How can a small helical protein cover greasy side chains without stranding the charged ones beside them? That is the chemical problem posed by this site on the DUF6268 family outer membrane beta-barrel protein of Flavobacterium, where strands and loops mix aromatic, aliphatic and polar residues. All structures and binding effects here are computed rather than measured.

Target sequence: MIVRFLICSLFSLSFLSGKAQENFAAYANIKTESANKINFNETDVAVSYKRNLGTKYTIKNTLEYSNLKVNYELNPLDFYQGQEKFNQIQNRFEFSHALSEKTKWQFSIIPTANFQQNLDLSDVDILGNITINQQLNSKLNLVIGAGRTSIFGTPKFTPIAAFDYKFSEKANLRIGFPD

Starting minibinder, 76 residues: DSELYRFLRFLRSLFKYGGDIGDIIRRLAEIFRAANDDLDEEEEEILEEIIDAASSDSDDEEIYDLIQEAIARLRQ

Predicted complex (target, then binder):
């Protein structure tokens, strides 16, 4: 069932691709860190599609896979714990609507699966958020909203607030919660 | 940049993978403590607090907040 969900999500991306390759993006990132005999290797891969619907609406769909491996550098007797692996698949559907030149709201639904061995229906959770982006003046931007997020582990309802200030063409400041 | 500081930043990043994270945090913190004989008093206190919280029925947000606080303390 989860495989069919992912296939249906990719098919939805294809349905929306009226203007092919300019609207597609892909990225990959590999991160390695170590801390005192514990090694972490994380891989992220994503593909996205974005389309403007008229002048006021935007849709975006992003499919992302993340893999984290944790390796322990301990003696063989303790090593039976070996290696931890974490997998995440996310399919993010985003919709935004420009209410005016200075006000935009955005809605997202983010089916998310976290698993270690086999993907199973019980591993899927639905995350998402609603935000309003308000440009207060030419340099100042405010975002407020709420969402169901897993930034603190178990998914929880979380307020969202962010504040962007542009000091110059090349310098800006962003302060936000949860980010 | 102490080894503990880098380790705690990694533990914080695990929370995005969701699930019952407490048991994993406890195991990793115990492994880190066992692998490092030269922790000072502050570092040992930090690890003990995290292990105790992760060993009890603390929810994930409480454990996350402890890790965040510890990162801030070590950054000074």
């Amino acid at each position: 069932m989860i495989v069919r969900f992912l296939i249906c999500s990719l098919f939805s991306l294809s349905f929306l691709s009226g203007k092919a390759q300019e609207n597609f993006a892909a990225y990959a990132n590999i991160k390695t860190e170590s801390a005192n005999k514990i090694n972490f290797n994380e891989t992220d891969v994503a593909v996205s599609y974005k389309r403007n619907l008229g002048t006021k609406y935007t849709i975006k769909n992003t499919l992302e896979y993340s893999n984290l491996k944790v390796n322990y550098e301990l003696n063989p007797l303790d090593f039976y714990q070996g290696q931890e692996k974490f997998n995440q698949i996310q399919n993010r559907f985003e919709f935004s609507h420009a209410l005016s030149e200075k006000t935009k709201w955005q809605f997202s639904i983010i089916p998310t699966a976290n698993f270690q061995q086999n993907l199973d229906l019980s591993d899927v959770d639905i995350l998402g958020n609603i935000t309003i982006n308000q440009q207060l003046n030419s340099k100042l931007n405010l975002v407020i909203g709420a969402g169901r997020t897993s930034i603190f582990g178990t998914p929880k309802f979380t307020p969202i607030a962010a504040f962007d200030y542009k000091f110059s063409e090349k310098a800006n400041l962003r302060i936000g919660f949860p980010d | 940049d102490s080894e503990l500081y880098r380790f705690l930043r990694f533990l914080r990043s695990l929370f995005k993978y969701g699930g019952d994270i407490g048991d994993i945090i406890r195991r990793l913190a115990e492994i880190f403590r066992a692998a490092n004989d030269d922790l000072d008093e502050e570092e040992e206190e930090i690890l003990e607090e995290i292990i105790d919280a992760a060993s009890s029925d603390s929810d994930d947000e409480e454990i996350y907040d402890l890790i965040q606080e510890a990162i801030a303390r070590l950054r000074q």

Each variant is compared with the incumbent, the best design so far, which is initially the starting minibinder.

Problem. If we introduce Y64L in helix 4, should we expect the binder to improve?

Solution. No, expect no meaningful change. Leucine packs against target Phe152 as tyrosine does, so this contact seems not to need a ring. Binder Phe15 loses its packing on target Phe152 and Gly153 at no evident net cost. The incumbent stays.

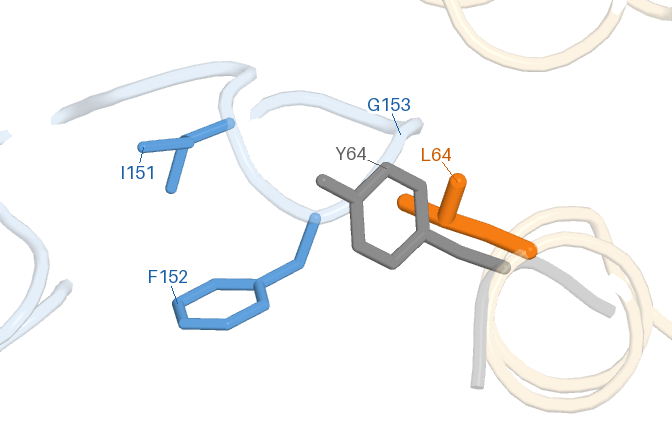
Y64L beside target Ile151, Phe152 and Gly153, with the old side chain gray, the new one orange and target residues blue. Only one of the repeated predictions is pictured each time, with dashes for its possible hydrogen bonds; some don't hold up in repeat predictions, and the text doesn't count them.

Problem. What is the net effect on binding when the incumbent receives I21K in helix 2?

Solution. A net gain is predicted. Isoleucine has no steady target contact and lysine only grazes target Gly153, so the benefit is probably indirect. New hydrogen bonds join the backbones of binder Phe15 and target Gly153, binder Lys16 and target Ser66, and the binder's Gly18 backbone and target Asn114. These may outweigh the loss of Phe15's packing on Gly153 and of binder Asp60's hydrogen bonds to target Thr154. I21K is carried forward.

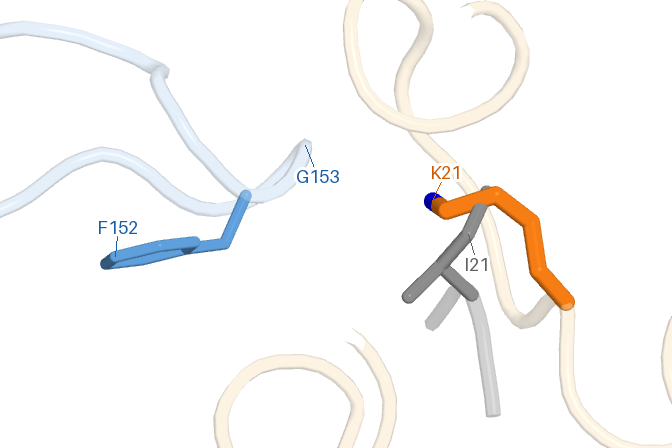
I21K near target Phe152 and Gly153.

Problem. Should F7Q, F10Y and F15P in helix 1, with A35S in helix 2, be considered a gain-of-binding variant?

Solution. No, a large loss is predicted, and the variant has no reliable bound pose. In the incumbent, binder Phe7 covers target Ala35 and Ile38, binder Phe10 meets target Glu33 and Phe40, binder Phe15 rests on target Phe152, and binder Ala35 touches target Asn36 and Lys37. Adding polarity may weaken this packing, and proline may distort the helix, but no single edit can be blamed. The incumbent stays.

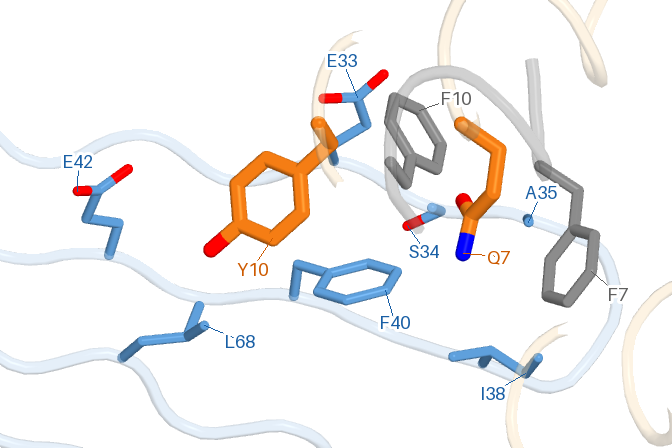
F10Y and F7Q with target residues including Glu33, Ala35, Ile38 and Phe40.

Problem. If we introduce F15Y in helix 1, should we expect the binder to improve?

Solution. Yes, improvement is expected. Tyrosine keeps the packing on target Phe152 and extends it to Gly153, whose backbone now hydrogen-bonds with that of binder Gly19 instead of residue 15. Binder Lys21 gains packing on target Phe86, while binder Gly18 loses its bond to target Asn114. The new hydroxyl has no evident partner, so the gain may come from better seating against this target loop. F15Y is carried forward.

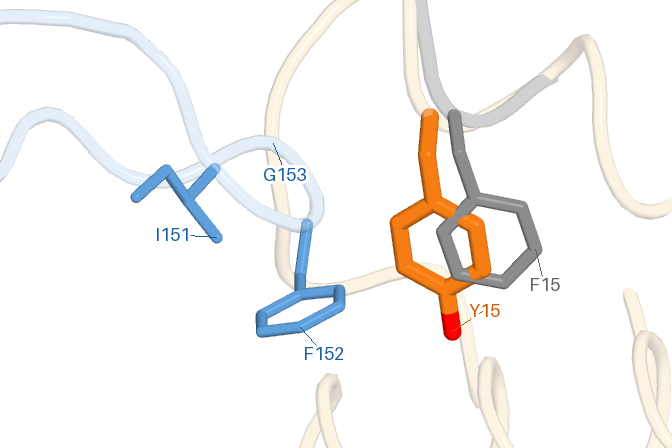
F15Y beside target Ile151, Phe152 and Gly153.

Problem. What is the net effect on binding of combining Y17H, R27Q, F32L and D60N, in helices 1, 2 and 4?

Solution. A large net loss is predicted. Unlike binder Tyr17, histidine makes no hydrogen bond to target Glu42 and misses Asn87 and Gln88, though it still packs on Ser66, Leu68 and Phe86. Neutral Gln27 gives up arginine's salt bridge to target Glu84. Binder Leu32 keeps the contact with target Ala35, and binder Asn60 gains a hydrogen bond to the target's Phe152 backbone, but binder Tyr15 and Gly19 let go of target Gly153. The lost polar pairings are plausible causes, although none is tested alone here. The incumbent stays.

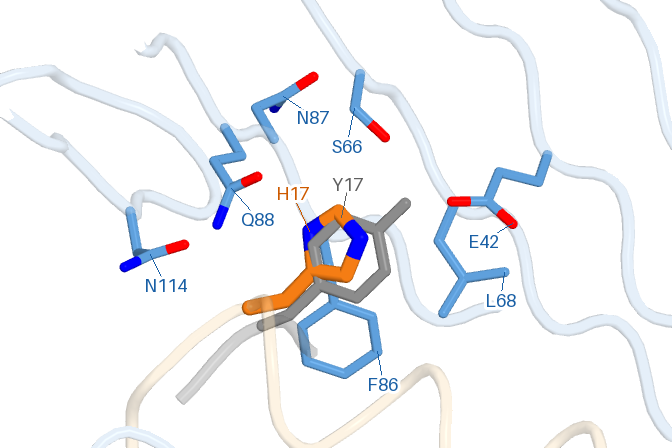
Y17H among target residues including Glu42, Ser66, Leu68, Phe86 and Gln88.

Problem. Should Y17F, in helix 1, be considered a gain-of-binding variant?

Solution. No, it is predicted to lose binding. Phenylalanine keeps the ring's packing and adds target Asn67, but lacks the hydroxyl that bonds to target Glu42. Contacts with target Gly153 also rearrange, and binder Lys21 leaves target Phe86. In this incumbent, the hydroxyl may be a useful partner for the acidic Glu42. Tyr17 stays.

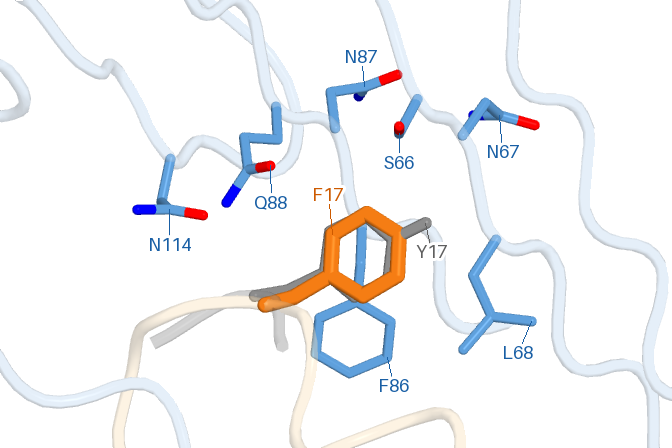
Y17F among target residues including Ser66, Asn67, Leu68, Phe86 and Gln88.

Problem. If we introduce F10M and S13R in helix 1, with I24H and A34E in helix 2, should we expect the binder to improve?

Solution. Yes, improvement is expected. Flexible Met10 keeps phenylalanine's contacts with target Glu33 and Phe40 and also reaches Ser34, Ala35 and Ile38. Where serine has no steady contact, binder Arg13 forms a salt bridge with target Glu42, despite lying near the like charge of target Lys31. Binder His24 keeps isoleucine's packing on target Phe86 but not Glu84, and binder position 34 stays out of steady contact. The broader packing and new charge pair could each help, but credit belongs to the group. All four edits are carried forward.

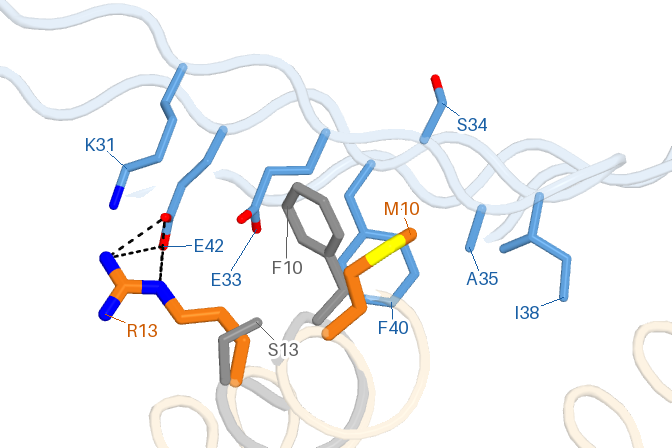
F10M and S13R with target residues including Lys31, Glu33, Ile38, Phe40 and Glu42.

Problem. What is the net effect on binding when the incumbent receives Y15H in helix 1?

Solution. A net loss is predicted. Histidine packs on target Phe152 and bonds to it backbone to backbone, but lacks tyrosine's packing on Gly153. Binder Gly19 loses its bond to Gly153, and binder Glu61 its packing on Phe152. A new salt bridge from binder Arg13 to target Glu33 does not make up the difference. The smaller, more polar ring probably fits this loop less well. Tyr15 stays.

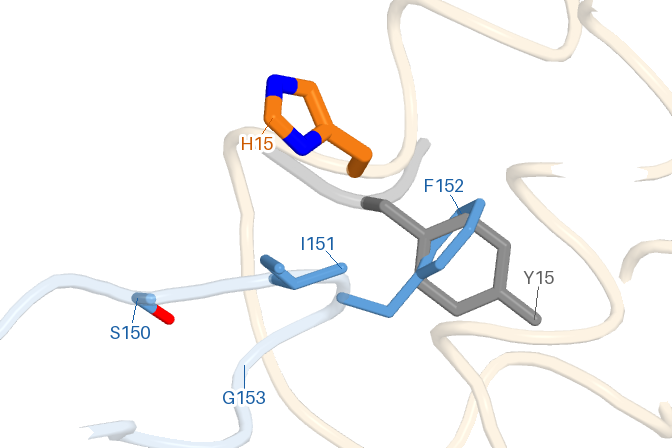
Y15H beside target Ser150, Ile151, Phe152 and Gly153.

Problem. Should D20N, in the loop between helices 1 and 2, be considered a gain-of-binding variant?

Solution. No, it is predicted to be neutral. Neither aspartate nor asparagine steadily touches the target, which probably explains why removing the charge matters little. The incumbent stays.

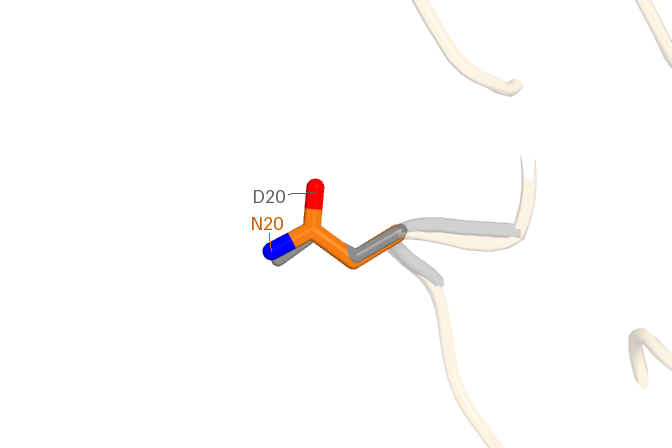
D20N, with no target residue close enough to be drawn.

Problem. If we introduce E3W in helix 1, should we expect the binder to improve?

Solution. No, expect no meaningful change. Glutamate's hydrogen bond to the target's Asn36 backbone gives way to tryptophan packing on target Ala35 and Asn36. The binder's own Asn36 also gains a hydrogen bond to target Asn36, while binder Phe32 loses contact with it. These exchanges seem to balance, and the incumbent stays.

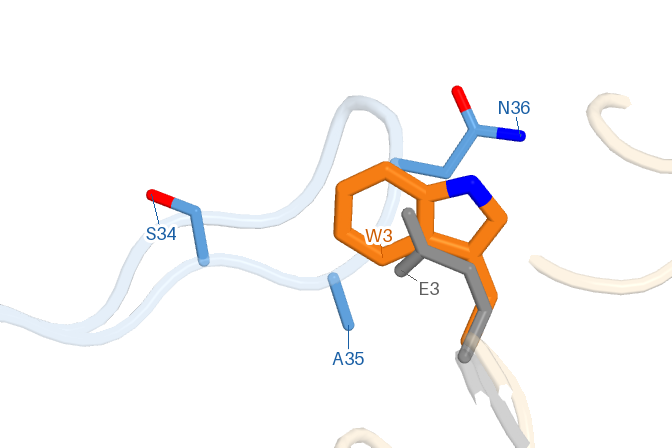
E3W beside target Ser34, Ala35 and Asn36.

Problem. What is the net effect on binding when Y17F is made in the present incumbent?

Solution. No net effect is predicted. The ring keeps its packing, while the hydrogen bond to target Glu42 again disappears, as does binder Lys16's bond to target Ser66. This time binder Arg13 also pairs with Glu42, and it gains a salt bridge to target Glu33 and packing on Phe40. Arginine may therefore make the hydroxyl dispensable, though other residues have also changed since the earlier test. An edit's cost can depend on its surroundings. Tyr17 stays.

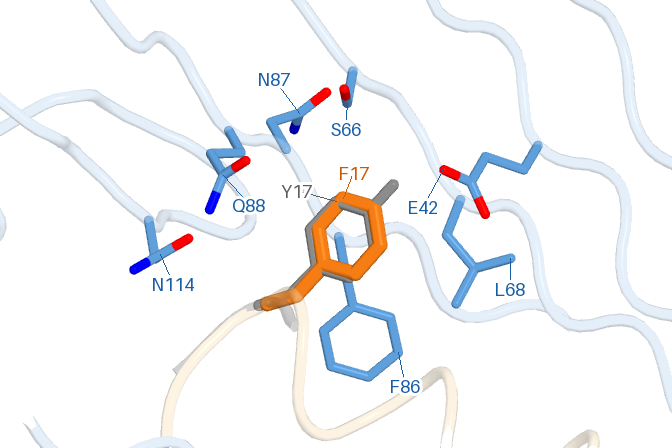
Y17F among target residues including Glu42, Ser66, Leu68, Phe86 and Gln88.

Problem. Should K16N, R27M, L28M and E61V together, in helices 1, 2 and 4, be considered a gain-of-binding variant?

Solution. No, it is predicted to lose binding. Binder Asn16 keeps a backbone bond to target Gln88 but lacks lysine's salt bridges to Glu42 and Asp44 and its hydrogen bond to Ser66. Binder Met27 merely packs on target Tyr72, where arginine hydrogen-bonds to it and pairs with Glu84. Binder Met28 misses target Ile38, and binder Val61 cannot pair with target Lys156 as glutamate does. Lost charge complementarity is a likely cause, though the edits cannot be separated. The incumbent stays.

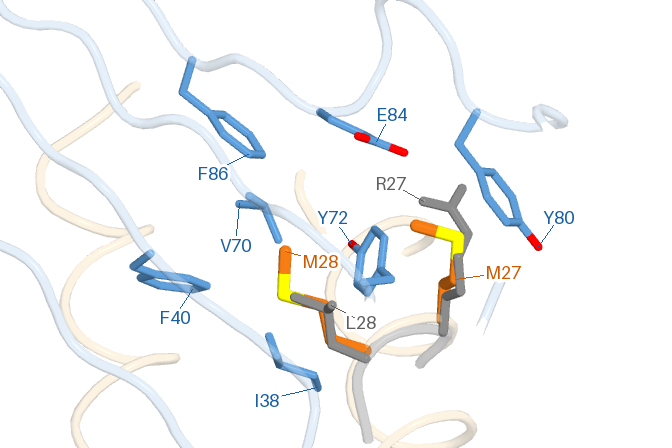
L28M and R27M with target residues including Ile38, Phe40, Val70, Tyr72 and Glu84.

Problem. If we introduce I31V in helix 2, should we expect the binder to improve?

Solution. No, expect no meaningful change. Valine is a carbon shorter but still packs on target Ile38 and Tyr72, so either branched side chain seems sufficient. Binder Tyr17 loses packing on target Glu42 without apparent penalty. The incumbent stays.

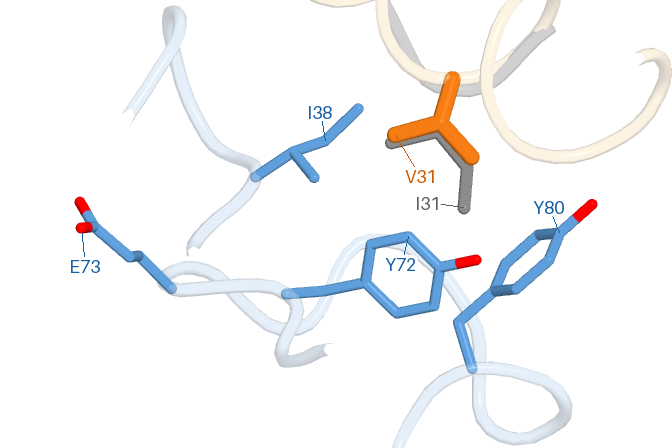
I31V near target Ile38, Tyr72, Glu73 and Tyr80.

Problem. What is the net effect on binding when the incumbent receives I25V in helix 2?

Solution. No net effect is predicted. Neither residue has a steady target contact, and the small trim presumably leaves the binding face intact. The incumbent stays.

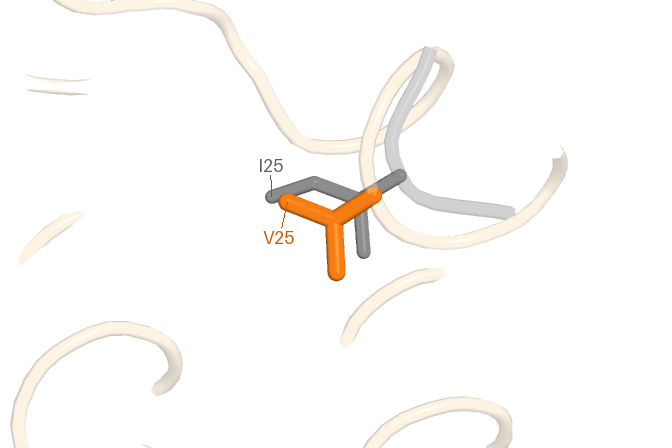
I25V, with no target residue close enough to be drawn.

Problem. Should M10S in helix 1, G18Q in the following loop, L28I in helix 2 and D65P in helix 4 be considered a gain-of-binding variant?

Solution. No, it is predicted to be neutral. Binder Ser10 gives up much of methionine's packing but keeps target Phe40 and hydrogen-bonds to Glu33. Binder Ile28 keeps target Val70 and gains Glu84, while leaving Ile38, Phe40 and Tyr72. Binder Gln18 engages target Asn114, Gly153 and Pro155 more than glycine does, although binder Gly19 loses its bond to Gly153. Binder Pro65 drops only a glancing contact with target Phe152. Gains and losses may cancel, so the edits need not be harmless individually. The incumbent stays.

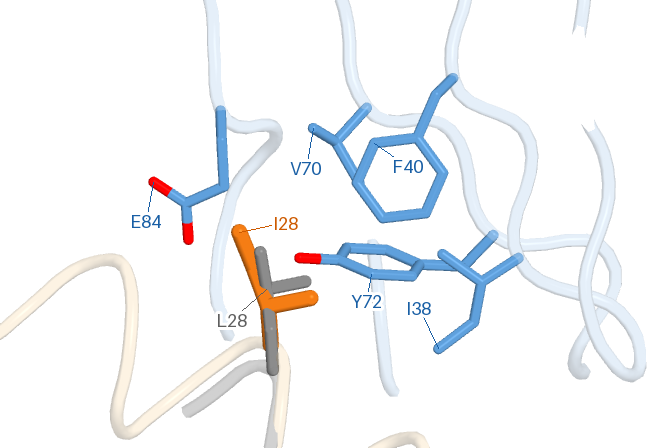
L28I with target Ile38, Phe40, Val70, Tyr72 and Glu84.

The best design carries F10M, S13R, F15Y, I21K, I24H and A34E. It is predicted to bind far better than the starting minibinder, with a confidently modelled interface.

Final sequence: DSELYRFLRMLRRLYKYGGDKGDHIRRLAEIFREANDDLDEEEEEILEEIIDAASSDSDDEEIYDLIQEAIARLRQ

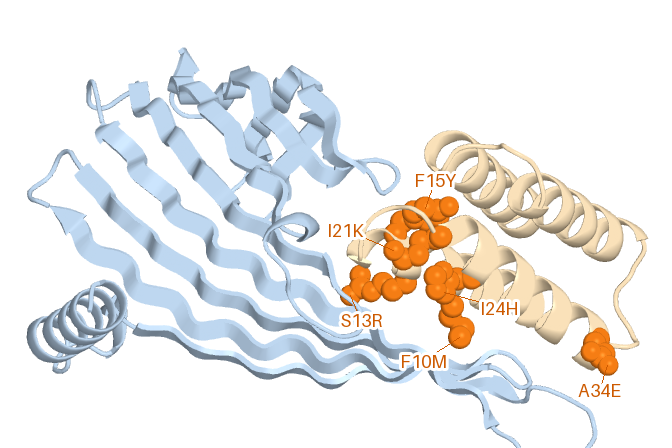
The final complex, with the target pale blue, the binder pale orange and side chains that differ from the start shown as orange spheres.

The predictions favor a binder that combines nonpolar packing with matched charges. Binder Phe7, Met10, Leu14, Leu28 and Ile31 cover the patch around target Ile38, Phe40, Val70 and Tyr72, with valine also acceptable at 31. Binder position 17 suits a large aromatic ring against target Leu68, Phe86 and Gln88, and tyrosine is the safer choice because its hydroxyl appears to matter in some settings. At binder position 15, tyrosine outperforms phenylalanine and histidine against target Phe152 and Gly153, and at 21 lysine is preferred to isoleucine.

Grouped edits lend more tentative support to positive side chains at binder positions 13 and 16 for target Glu42 and Asp44, arginine at 27 for target Glu84, and glutamate at 61 for target Lys156. Binder positions 3, 20, 25 and 64 tolerate the substitutions tried. The predictions argue against shrinking the rings at 15 and 17, removing several salt bridges at once, or combining polar replacements with proline on the contact face of helix 1.